Student: The target is a Roadblock/LC7 domain-containing protein from Plasticicumulans, possibly just one domain of it: MSIVAELLAKPGVLAAGEYAFRGDRFSYKGQMSEEHARMASIMCRATTMGVCMQGRMAEITRSGTGLHKPRGWLLHGADYSICVVANVFCFMRNDKGTVNAVVKHMRQALADVNMDLV

The starting binder is a nanobody, numbered sequentially along its chain: QVQLQESGGGLVQAGGSLRLSCAASGNSYFIFEMGWYRQAPGKEREFVASIDYFGGTNYADSVKGRFTISRDNAKNTVYLQMNSLKPEDTAVYYCAVEALKGFVITDDDRYWGQGTQVTVSS

Modelled complex:
């Protein structure tokens, strides 16, 4: 089962997708139009690139920040959250336990993805 | 760095109660999960309870119905109310948190406290 399908099976997950590190393709499942999934993939990839660049600059400026090897990011709002690890995004409700389960699953499933390719 | 300050351990008679506290501090961190683990002498560290930022809780089967976890998000503090304590609950209790650096996920987002001794006499 793909990581996207595994995420979709979790209670509270609305959509998930996987995009190429080069940005030339994507796939998705869930409550999201193809147009929105394409835009999400582009925006998540750009945000991840920005996080990686900012983390490297922060570590150069002040060592010991722990930001030198980012894996992804979590943006949490009042009712919904989006988690990105490596080249995978997951859009979900803030139900009890959902964000925690998603973050843990994505970290474990994507632990071996080389972030240096980003 | 996330710093964890545990309190509330001690000696109590079987059937008694204790309340553990753990306050997390650190610059620009988001503490999305807080919890407790315990380790008895000669045994592996085992999960006790956890609570996420949105109120989702999990408990080990051995403590369900007796222990209650709660958190104060404004103070980044987690509490473990331990009721109906048994001698087998005797262990060092460790606070653990999963903390993001701002909104960034890294490989080293888990942080541990120093531990607090809980001893339940029969």
């Amino acid at each position: 089962m793909s990581i996207v399908a595994e995420l979709l099976a979790k209670p509270g997950v609305l959509a998930a997708g996987e995009y190429a590190f080069r940005g030339d393709r994507f796939s998705y499942k869930g409550q999201m139009s193809e147009e929105h999934a394409r835009m999400a993939s582009i925006m998540c990839r750009a945000t991840t690139m920005g996080v990686c660049m900012q983390g490297r600059m922060a570590e150069i400026t002040r060592s010991g920040t722990g930001l030198h090897k980012p894996r992804g990011w979590l943006l949490h709002g009042a009712d919904y959250s989006i988690c990105v690890v490596a080249n995978v995004f997951c859009f979900m409700r803030n139900d009890k336990g959902t964000v925690n389960a998603v973050v843990k699953h994505m970290r474990q499933a994507l632990a071996d993805v080389n972030m240096d390719l980003v | 760095q996330v710093q964890l300050q545990e309190s509330g351990g001690g000696l109590v008679q079987a059937g008694g109660s204790l309340r553990l506290s753990c306050a997390a501090s650190g610059n620009s961190y988001f503490i999305f999960e807080m919890g407790w683990y315990r380790q008895a002498p000669g045994k592996e560290r085992e999960f006790v309870a956890s609570i996420d930022y949105f109120g989702g809780t999990n408990y080990a089967d051995s403590v369900k119905g007796r222990f209650t976890i709660s958190r104060d998000n404004a103070k980044n503090t987690v509490y473990l109310q331990m009721n109906s304590l048994k001698p087998e609950d005797t262990a060092v209790y460790y606070c653990a948190v999963e903390a993001l650096k701002g909104f960034v996920i890294t490989d080293d987002d888990r942080y541990w406290g120093q531990g607090t001794q809980v001893t339940v006499s029969s």

Where do they meet?

Tutor: The site spans target strands carrying Gly72 to His76, helices carrying Val51 and Val99 to Arg107, and loops around Leu67 and Asn94. Every structure and binding effect here is a model's prediction, not an experimental finding.

Student: Binder Phe30 touches target His76, and Phe54 touches Asn94 and Val99. In which direction does Phe30→Ser/Phe54→Trp push predicted binding?

Tutor: Downward. No reliable pose emerges, so lost ring contact at 30 and crowding at 54 are only guesses.

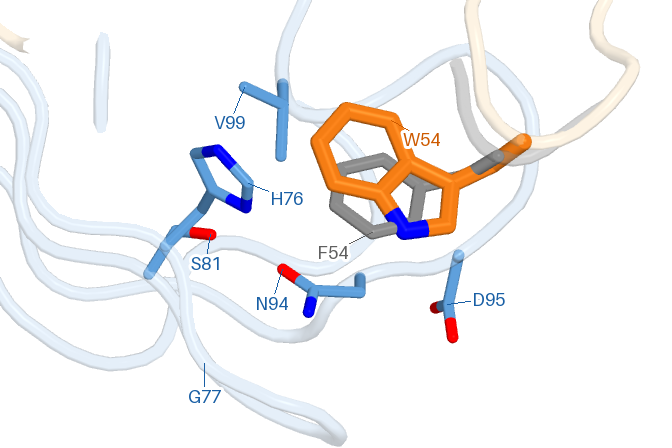
Phe54→Trp near target Asn94 and Val99, with the old side chain gray, the new one orange and target residues blue. Dashes in these pictures mark polar contacts in a single prediction; the text counts only contacts that most of the models share.

Student: Binder Thr106 hydrogen-bonds through its backbone to target Arg107. Would changing it along with Phe54, as Phe54→Tyr/Thr106→Tyr, make the binder better?

Tutor: Probably, yes, and this becomes the parent sequence. Tyr54 keeps its contacts and adds hydrogen bonds to target Asn94 and the Gly77 backbone. Tyr106 lies against Leu67, Lys69 and Pro70 and bonds to the Leu67 backbone. Either could supply the gain.

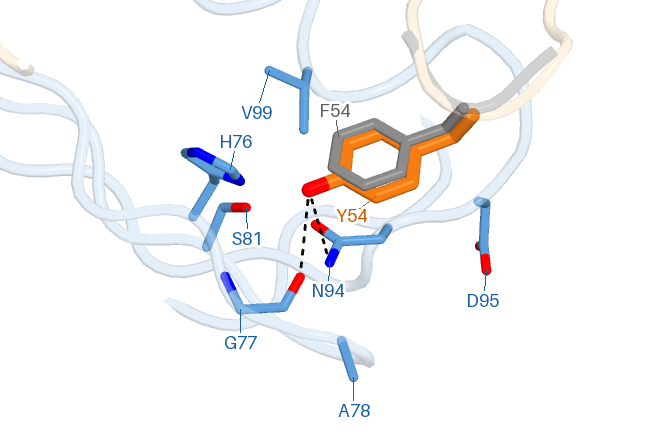
Phe54→Tyr near target Gly77, Asn94 and Val99.

Student: Binder Phe103 touches target Val51 and Trp73 and pairs backbones with Leu74, while Tyr106 covers the Leu67 loop. True or false: Phe103→Ile/Tyr106→Ile would cost binding.

Tutor: True, the predicted loss is large, with no dependable pose. Both rings go at once, so neither can be singled out.

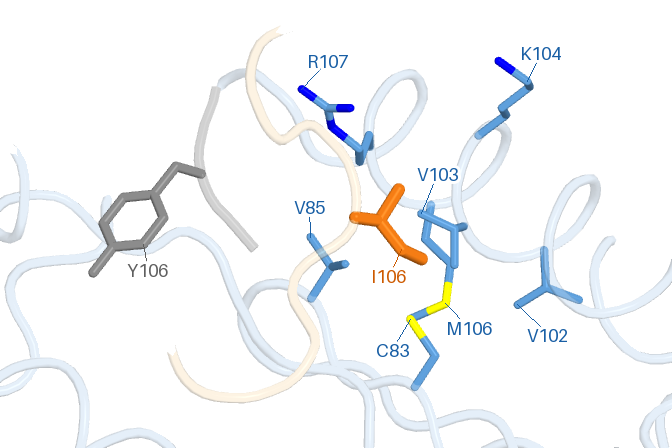
Tyr106→Ile, with the variant laid onto the parent's pose, near target Val85, Val103 and Arg107.

Student: Binder Gly55 only grazes target Lys96. If Gly55→Gln/Tyr106→Trp were adopted, again replacing the tyrosine on that loop, would it be worth keeping?

Tutor: No, predicted binding declines. Trp106 still covers the loop but loses the hydrogen bond to Leu67, and Gln55 adds no real contact. Either might be responsible.

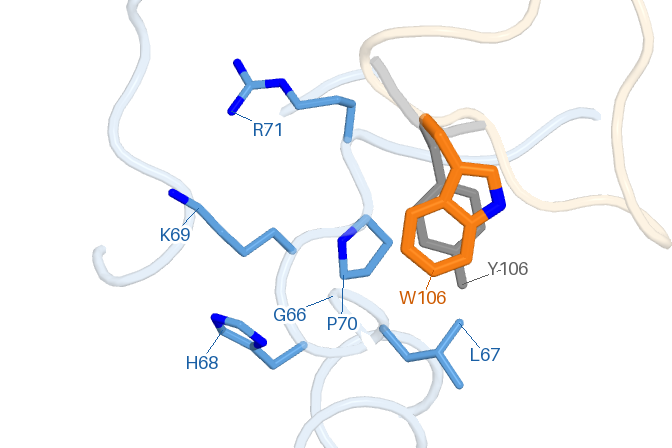
Tyr106→Trp beside target Leu67, Lys69 and Pro70.

Student: Before I order Phe103→Leu, replacing the ring against target Val51 and Trp73, does it hurt binding?

Tutor: Yes, modelled binding suffers. Leu103 keeps the backbone pairing but trades those two neighbors for His76, apparently a poor exchange.

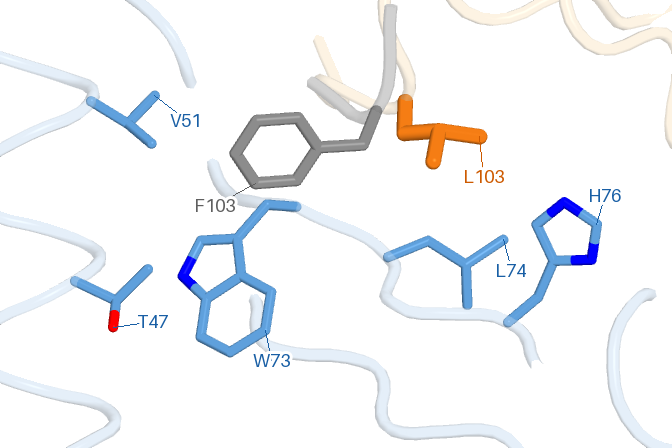
Phe103→Leu among target Val51, Trp73, Leu74 and His76.

Student: Binder Tyr54 bonds to target Gly77 and Asn94, and binder Asp107 forms a salt bridge with target Arg71. Which way does Tyr54→Phe/Asp107→Arg push binding?

Tutor: Sharply downward in the prediction, with no trustworthy pose. The starting design docks with Phe54, so I suspect repulsion between the new arginine and Arg71, though the pair doesn't isolate it.

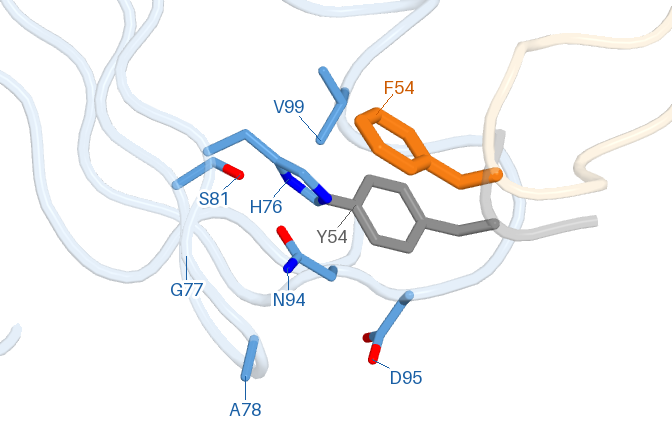
Tyr54→Phe near target Gly77, Asn94 and Val99.

Student: Would Tyr54→Arg/Phe103→Thr, replacing the rings against target Val99 and Trp73, improve the binder?

Tutor: Probably not; it looks much worse. The model finds no convincing placement, so there are no contacts to explain why.

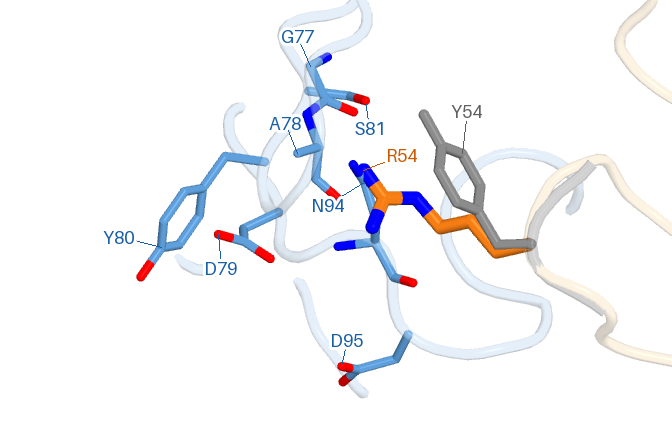
Tyr54→Arg, with the variant laid onto the parent's pose, near target Gly77, Asp79 and Asn94.

Student: True or false: Tyr106→Ile alone, at the target's Leu67 loop, would cost binding.

Tutor: True, the model has it losing binding. Ile106 merely brushes the loop, and binder Glu98 loses its salt bridge with target Arg107. Isoleucine seems to replace neither the ring's coverage nor its polar contact.

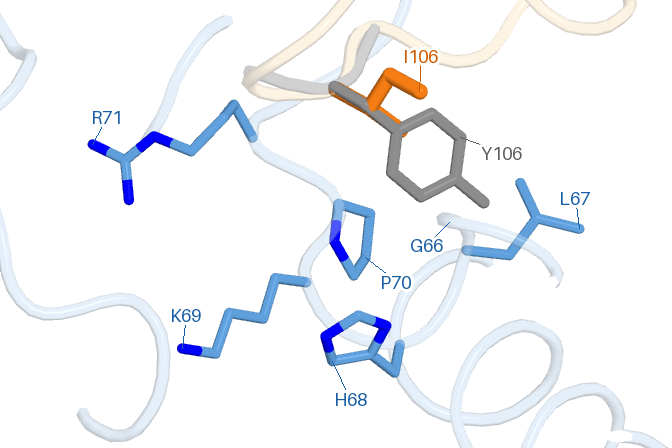
Tyr106→Ile beside target Leu67, Pro70 and Arg71.

Student: Binder Phe32 touches target Val103, and binder Phe103 still meets Val51 and Trp73. Would Phe32→Leu/Phe103→Gly be worth keeping?

Tutor: Yes, predicted binding improves greatly, making this the parent sequence. Leu32 reaches target Val99, Asn100 and Val103, while Gly103 keeps only the backbone pairing with Leu74. Leucine may fit the helix better, or glycine may ease the pairing; the credit can't be divided.

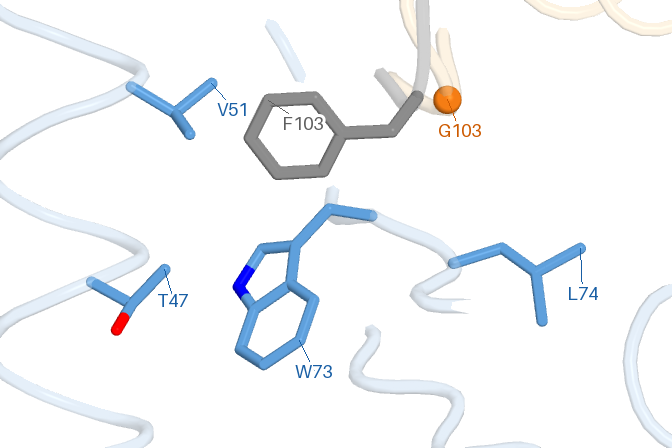
Phe103→Gly near target Val51, Trp73 and Leu74.

Student: Binder Gly56 skims target Lys96 and Gly97, and Tyr106 still covers the Leu67 loop. Before I order Gly56→Ser/Tyr106→Ser, does it hurt?

Tutor: Yes, computed binding suffers. Ser56 gains contact with Lys96, but Ser106 keeps only its backbone bond to target Arg107. Leaving the loop uncovered may outweigh the gain.

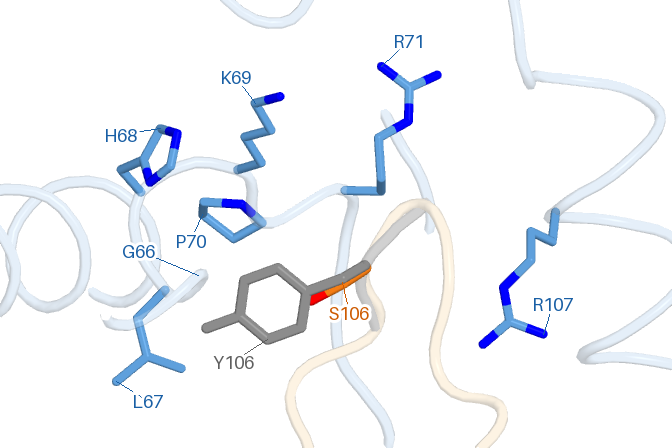
Tyr106→Ser near target Leu67, Pro70 and Arg107.

Student: Binder Tyr54 now just rests against target Asn94 and Val99, and Asp109 forms a salt bridge with target Arg107. Where does Tyr54→Gln/Asp109→Tyr send binding?

Tutor: Steeply downward, the model says. Gln54 bonds to the backbones of Asn94, Asp95 and Gly97 but leaves Val99, and binder Asp52 loses its bond to Gly97. Tyr109 touches Arg107 without an opposing charge. The new hydrogen bonds apparently don't repay these losses.

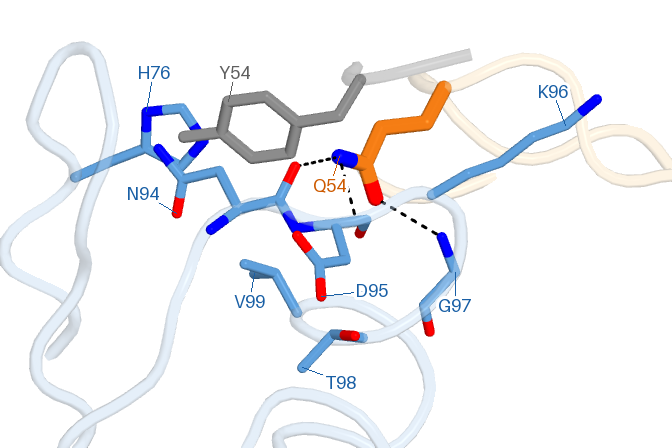
Tyr54→Gln near target Asn94, Asp95, Gly97 and Val99.

Student: Would Tyr106→Thr, restoring the starting residue at the target's Leu67 loop, make the binder better?

Tutor: Probably not; it looks essentially unchanged, and the parent stays. Thr106 touches Lys69 and keeps the backbone bond, while binder Val104 picks up Leu67, perhaps compensating. So the ring is dispensable in this parent, hinting that Tyr54 mattered in the earlier gain.

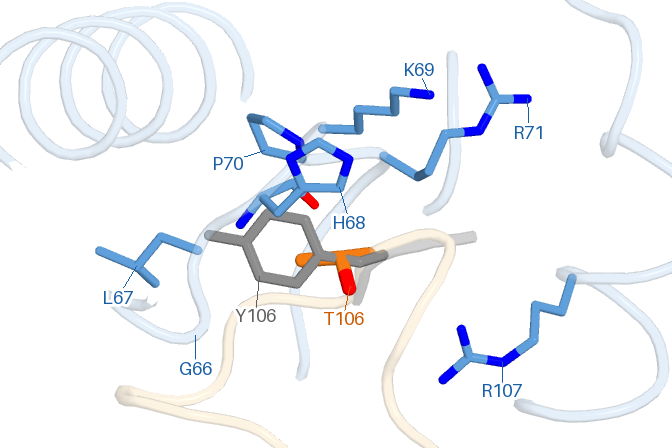
Tyr106→Thr beside target Leu67, Lys69 and Pro70.

Student: Binder Leu32 meets target Val99, Asn100 and Val103, while Glu33 hydrogen-bonds to Asn100 and forms a salt bridge with Lys104. True or false: Leu32→Phe/Glu33→Ile would cost binding.

Tutor: True, and the predicted loss is large. Phe32 reaches only Val103, and Ile33 touches Asn100 but can make neither polar interaction. Both plausibly loosen the hold on this helix.

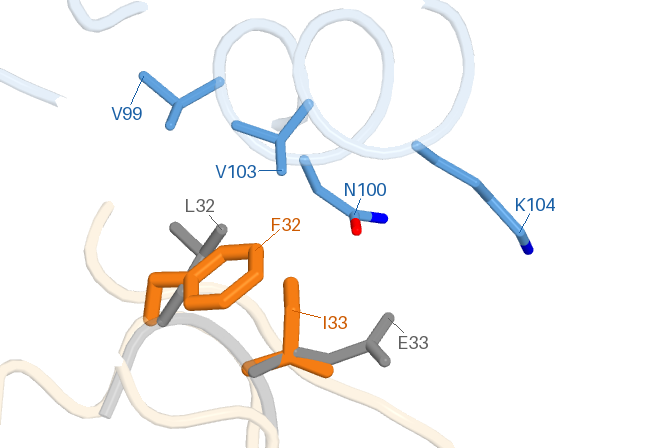
Leu32→Phe/Glu33→Ile against target Val99, Asn100, Val103 and Lys104.

Student: Binder Gly103 pairs with target Leu74, and Asp109 with target Arg107. Would Gly103→Ala/Asp109→Ser be worth keeping?

Tutor: No, binding is expected to decline. Ala103 preserves the pairing and Ser109 hydrogen-bonds to Arg107, but that arginine loses its salt bridges from both position 109 and binder Glu98. Lost charge pairing is a likely cause, though the added methyl could contribute.

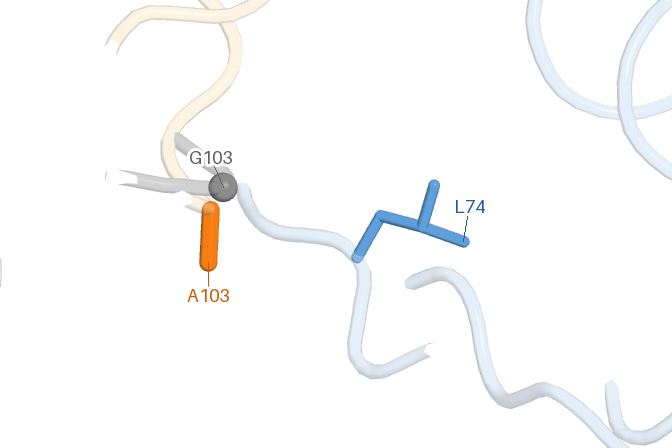
Gly103→Ala beside target Leu74.

Student: Binder Lys101 now hydrogen-bonds to the target's Gly66 backbone. Before I order Lys101→Tyr, does it hurt?

Tutor: No, it is predicted to help, and it joins the parent sequence. Tyr101 gives up that bond and lies against Leu67. Covering a hydrophobic side chain probably earns more than a flexible lysine's hydrogen bond.

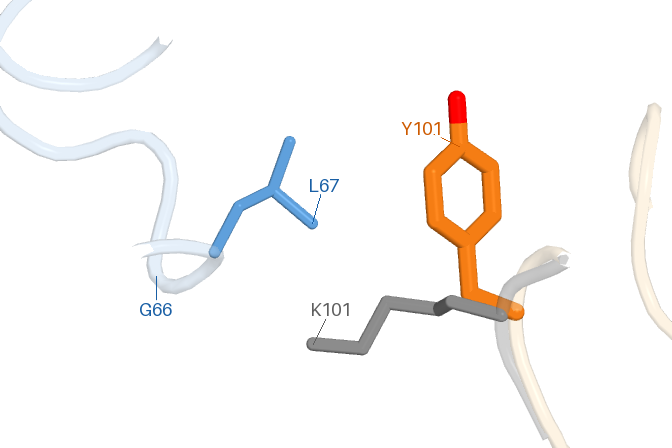
Lys101→Tyr beside target Gly66 and Leu67.

Student: Binder Leu100 touches target Leu74, and Tyr106 lies along Leu67, Lys69 and Pro70. In which direction does Leu100→Trp/Tyr106→Thr push binding?

Tutor: Far downward in the model. Trp100 touches Leu74 and target Val103, while Thr106 keeps only its backbone bond. Threonine is neutral in the previous parent, so tryptophan's bulk is the likelier problem, although here threonine also loses contact with the loop.

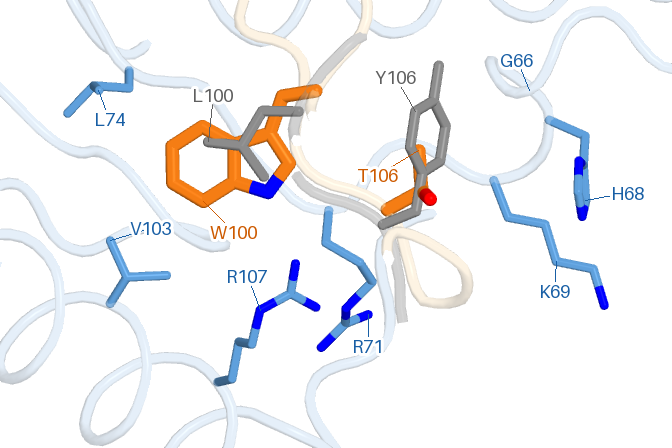
Leu100→Trp/Tyr106→Thr near target Lys69, Leu74, Val103 and Arg107.

Student: Binder Phe30 now touches target Leu74 and His76. Ile105 pairs backbones with Arg71 and Gly72 and rests against Gly72 and Trp73. Would Phe30→Ser/Ile105→Phe improve things?

Tutor: Probably not; it looks far worse, with no credible pose. Serine may leave a gap, or phenylalanine may crowd the paired strand.

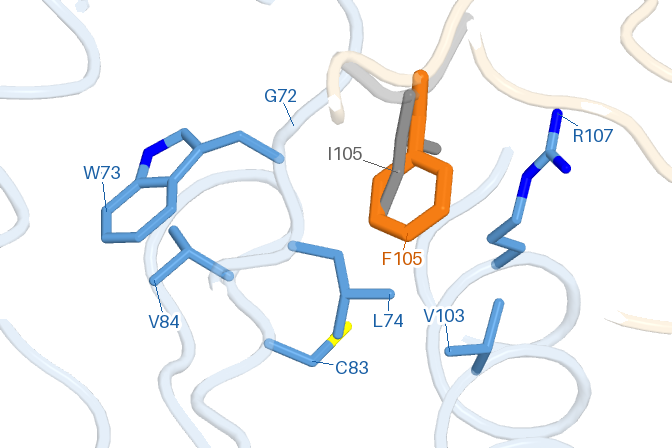
Ile105→Phe near target Gly72, Trp73 and Leu74.

Student: Binder Glu33 holds target Asn100 and Lys104, while Asp52 touches Asn100 and bonds to the Gly97 backbone. True or false: Glu33→Leu/Asp52→Ser would cost binding.

Tutor: True, much of the computed binding is lost. Leu33 hardly reaches Asn100, and Ser52 bonds to the Lys96 backbone instead. Both hydrophobic replacements for Glu33 come with large losses, which suggests its polar contacts matter, though neither is made alone.

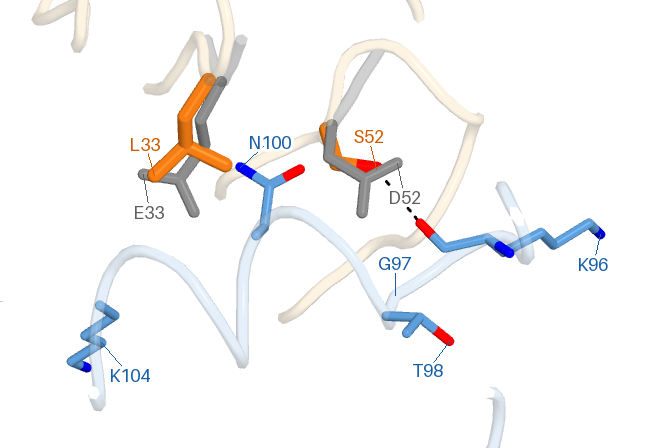
Glu33→Leu/Asp52→Ser near target Lys96, Gly97, Asn100 and Lys104.

Student: Would Phe30→His, changing only the ring against target Leu74 and His76, be worth keeping?

Tutor: No, predicted binding declines steeply. His30 hydrogen-bonds to His76 but lets go of Leu74. This spot seems to value a hydrophobic ring over a polar bond, which also fits both serine results.

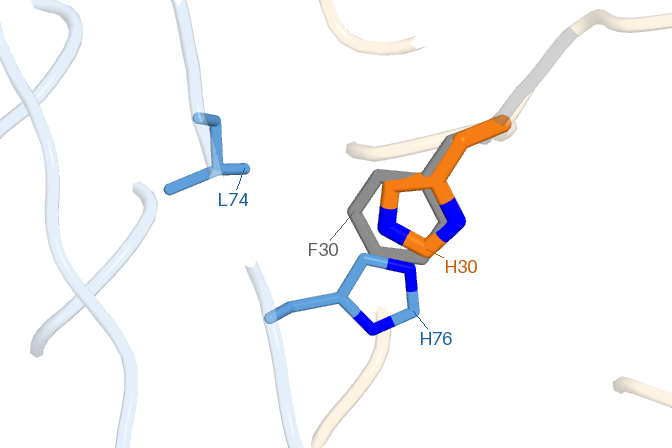
Phe30→His beside target Leu74 and His76.

Student: Which design comes out best overall?

Tutor: The one carrying Phe32→Leu/Phe54→Tyr/Lys101→Tyr/Phe103→Gly/Thr106→Tyr, predicted with a confident interface to bind far better than the start: QVQLQESGGGLVQAGGSLRLSCAASGNSYFILEMGWYRQAPGKEREFVASIDYYGGTNYADSVKGRFTISRDNAKNTVYLQMNSLKPEDTAVYYCAVEALYGGVIYDDDRYWGQGTQVTVSS

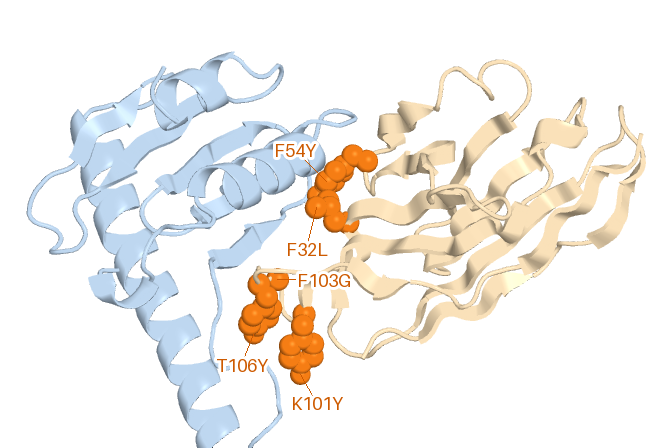
The final complex, with the target pale blue, the binder pale orange and side chains that differ from the start as orange spheres.

Student: So what does this target want from a binder?

Tutor: The predictions favor backbone pairing along the target's Arg71 to Leu74 stretch, through binder Gly103 and Ile105, with hydrophobic contacts around it. That means Phe30 and Leu100 against target Leu74, Leu32 against Val103, Val104 against Val51, Tyr54 against Val99 and Tyr101 against Leu67. Leu32 and Gly103 are supported as a pair, and position 106 takes tyrosine or, in one parent, threonine.

They also favor keeping the binder's acids: Glu33 for target Lys104, Asp107 for Arg71, Glu98 and Asp109 for Arg107, and Asp52 for the Gly97 backbone. The evidence there comes from paired substitutions, as does the caution against extra bulk at binder positions 100 and 105. Finally, they argue against a polar residue at 30, leucine at 103, isoleucine at 106, and giving up the ring at 54 just to add hydrogen bonds.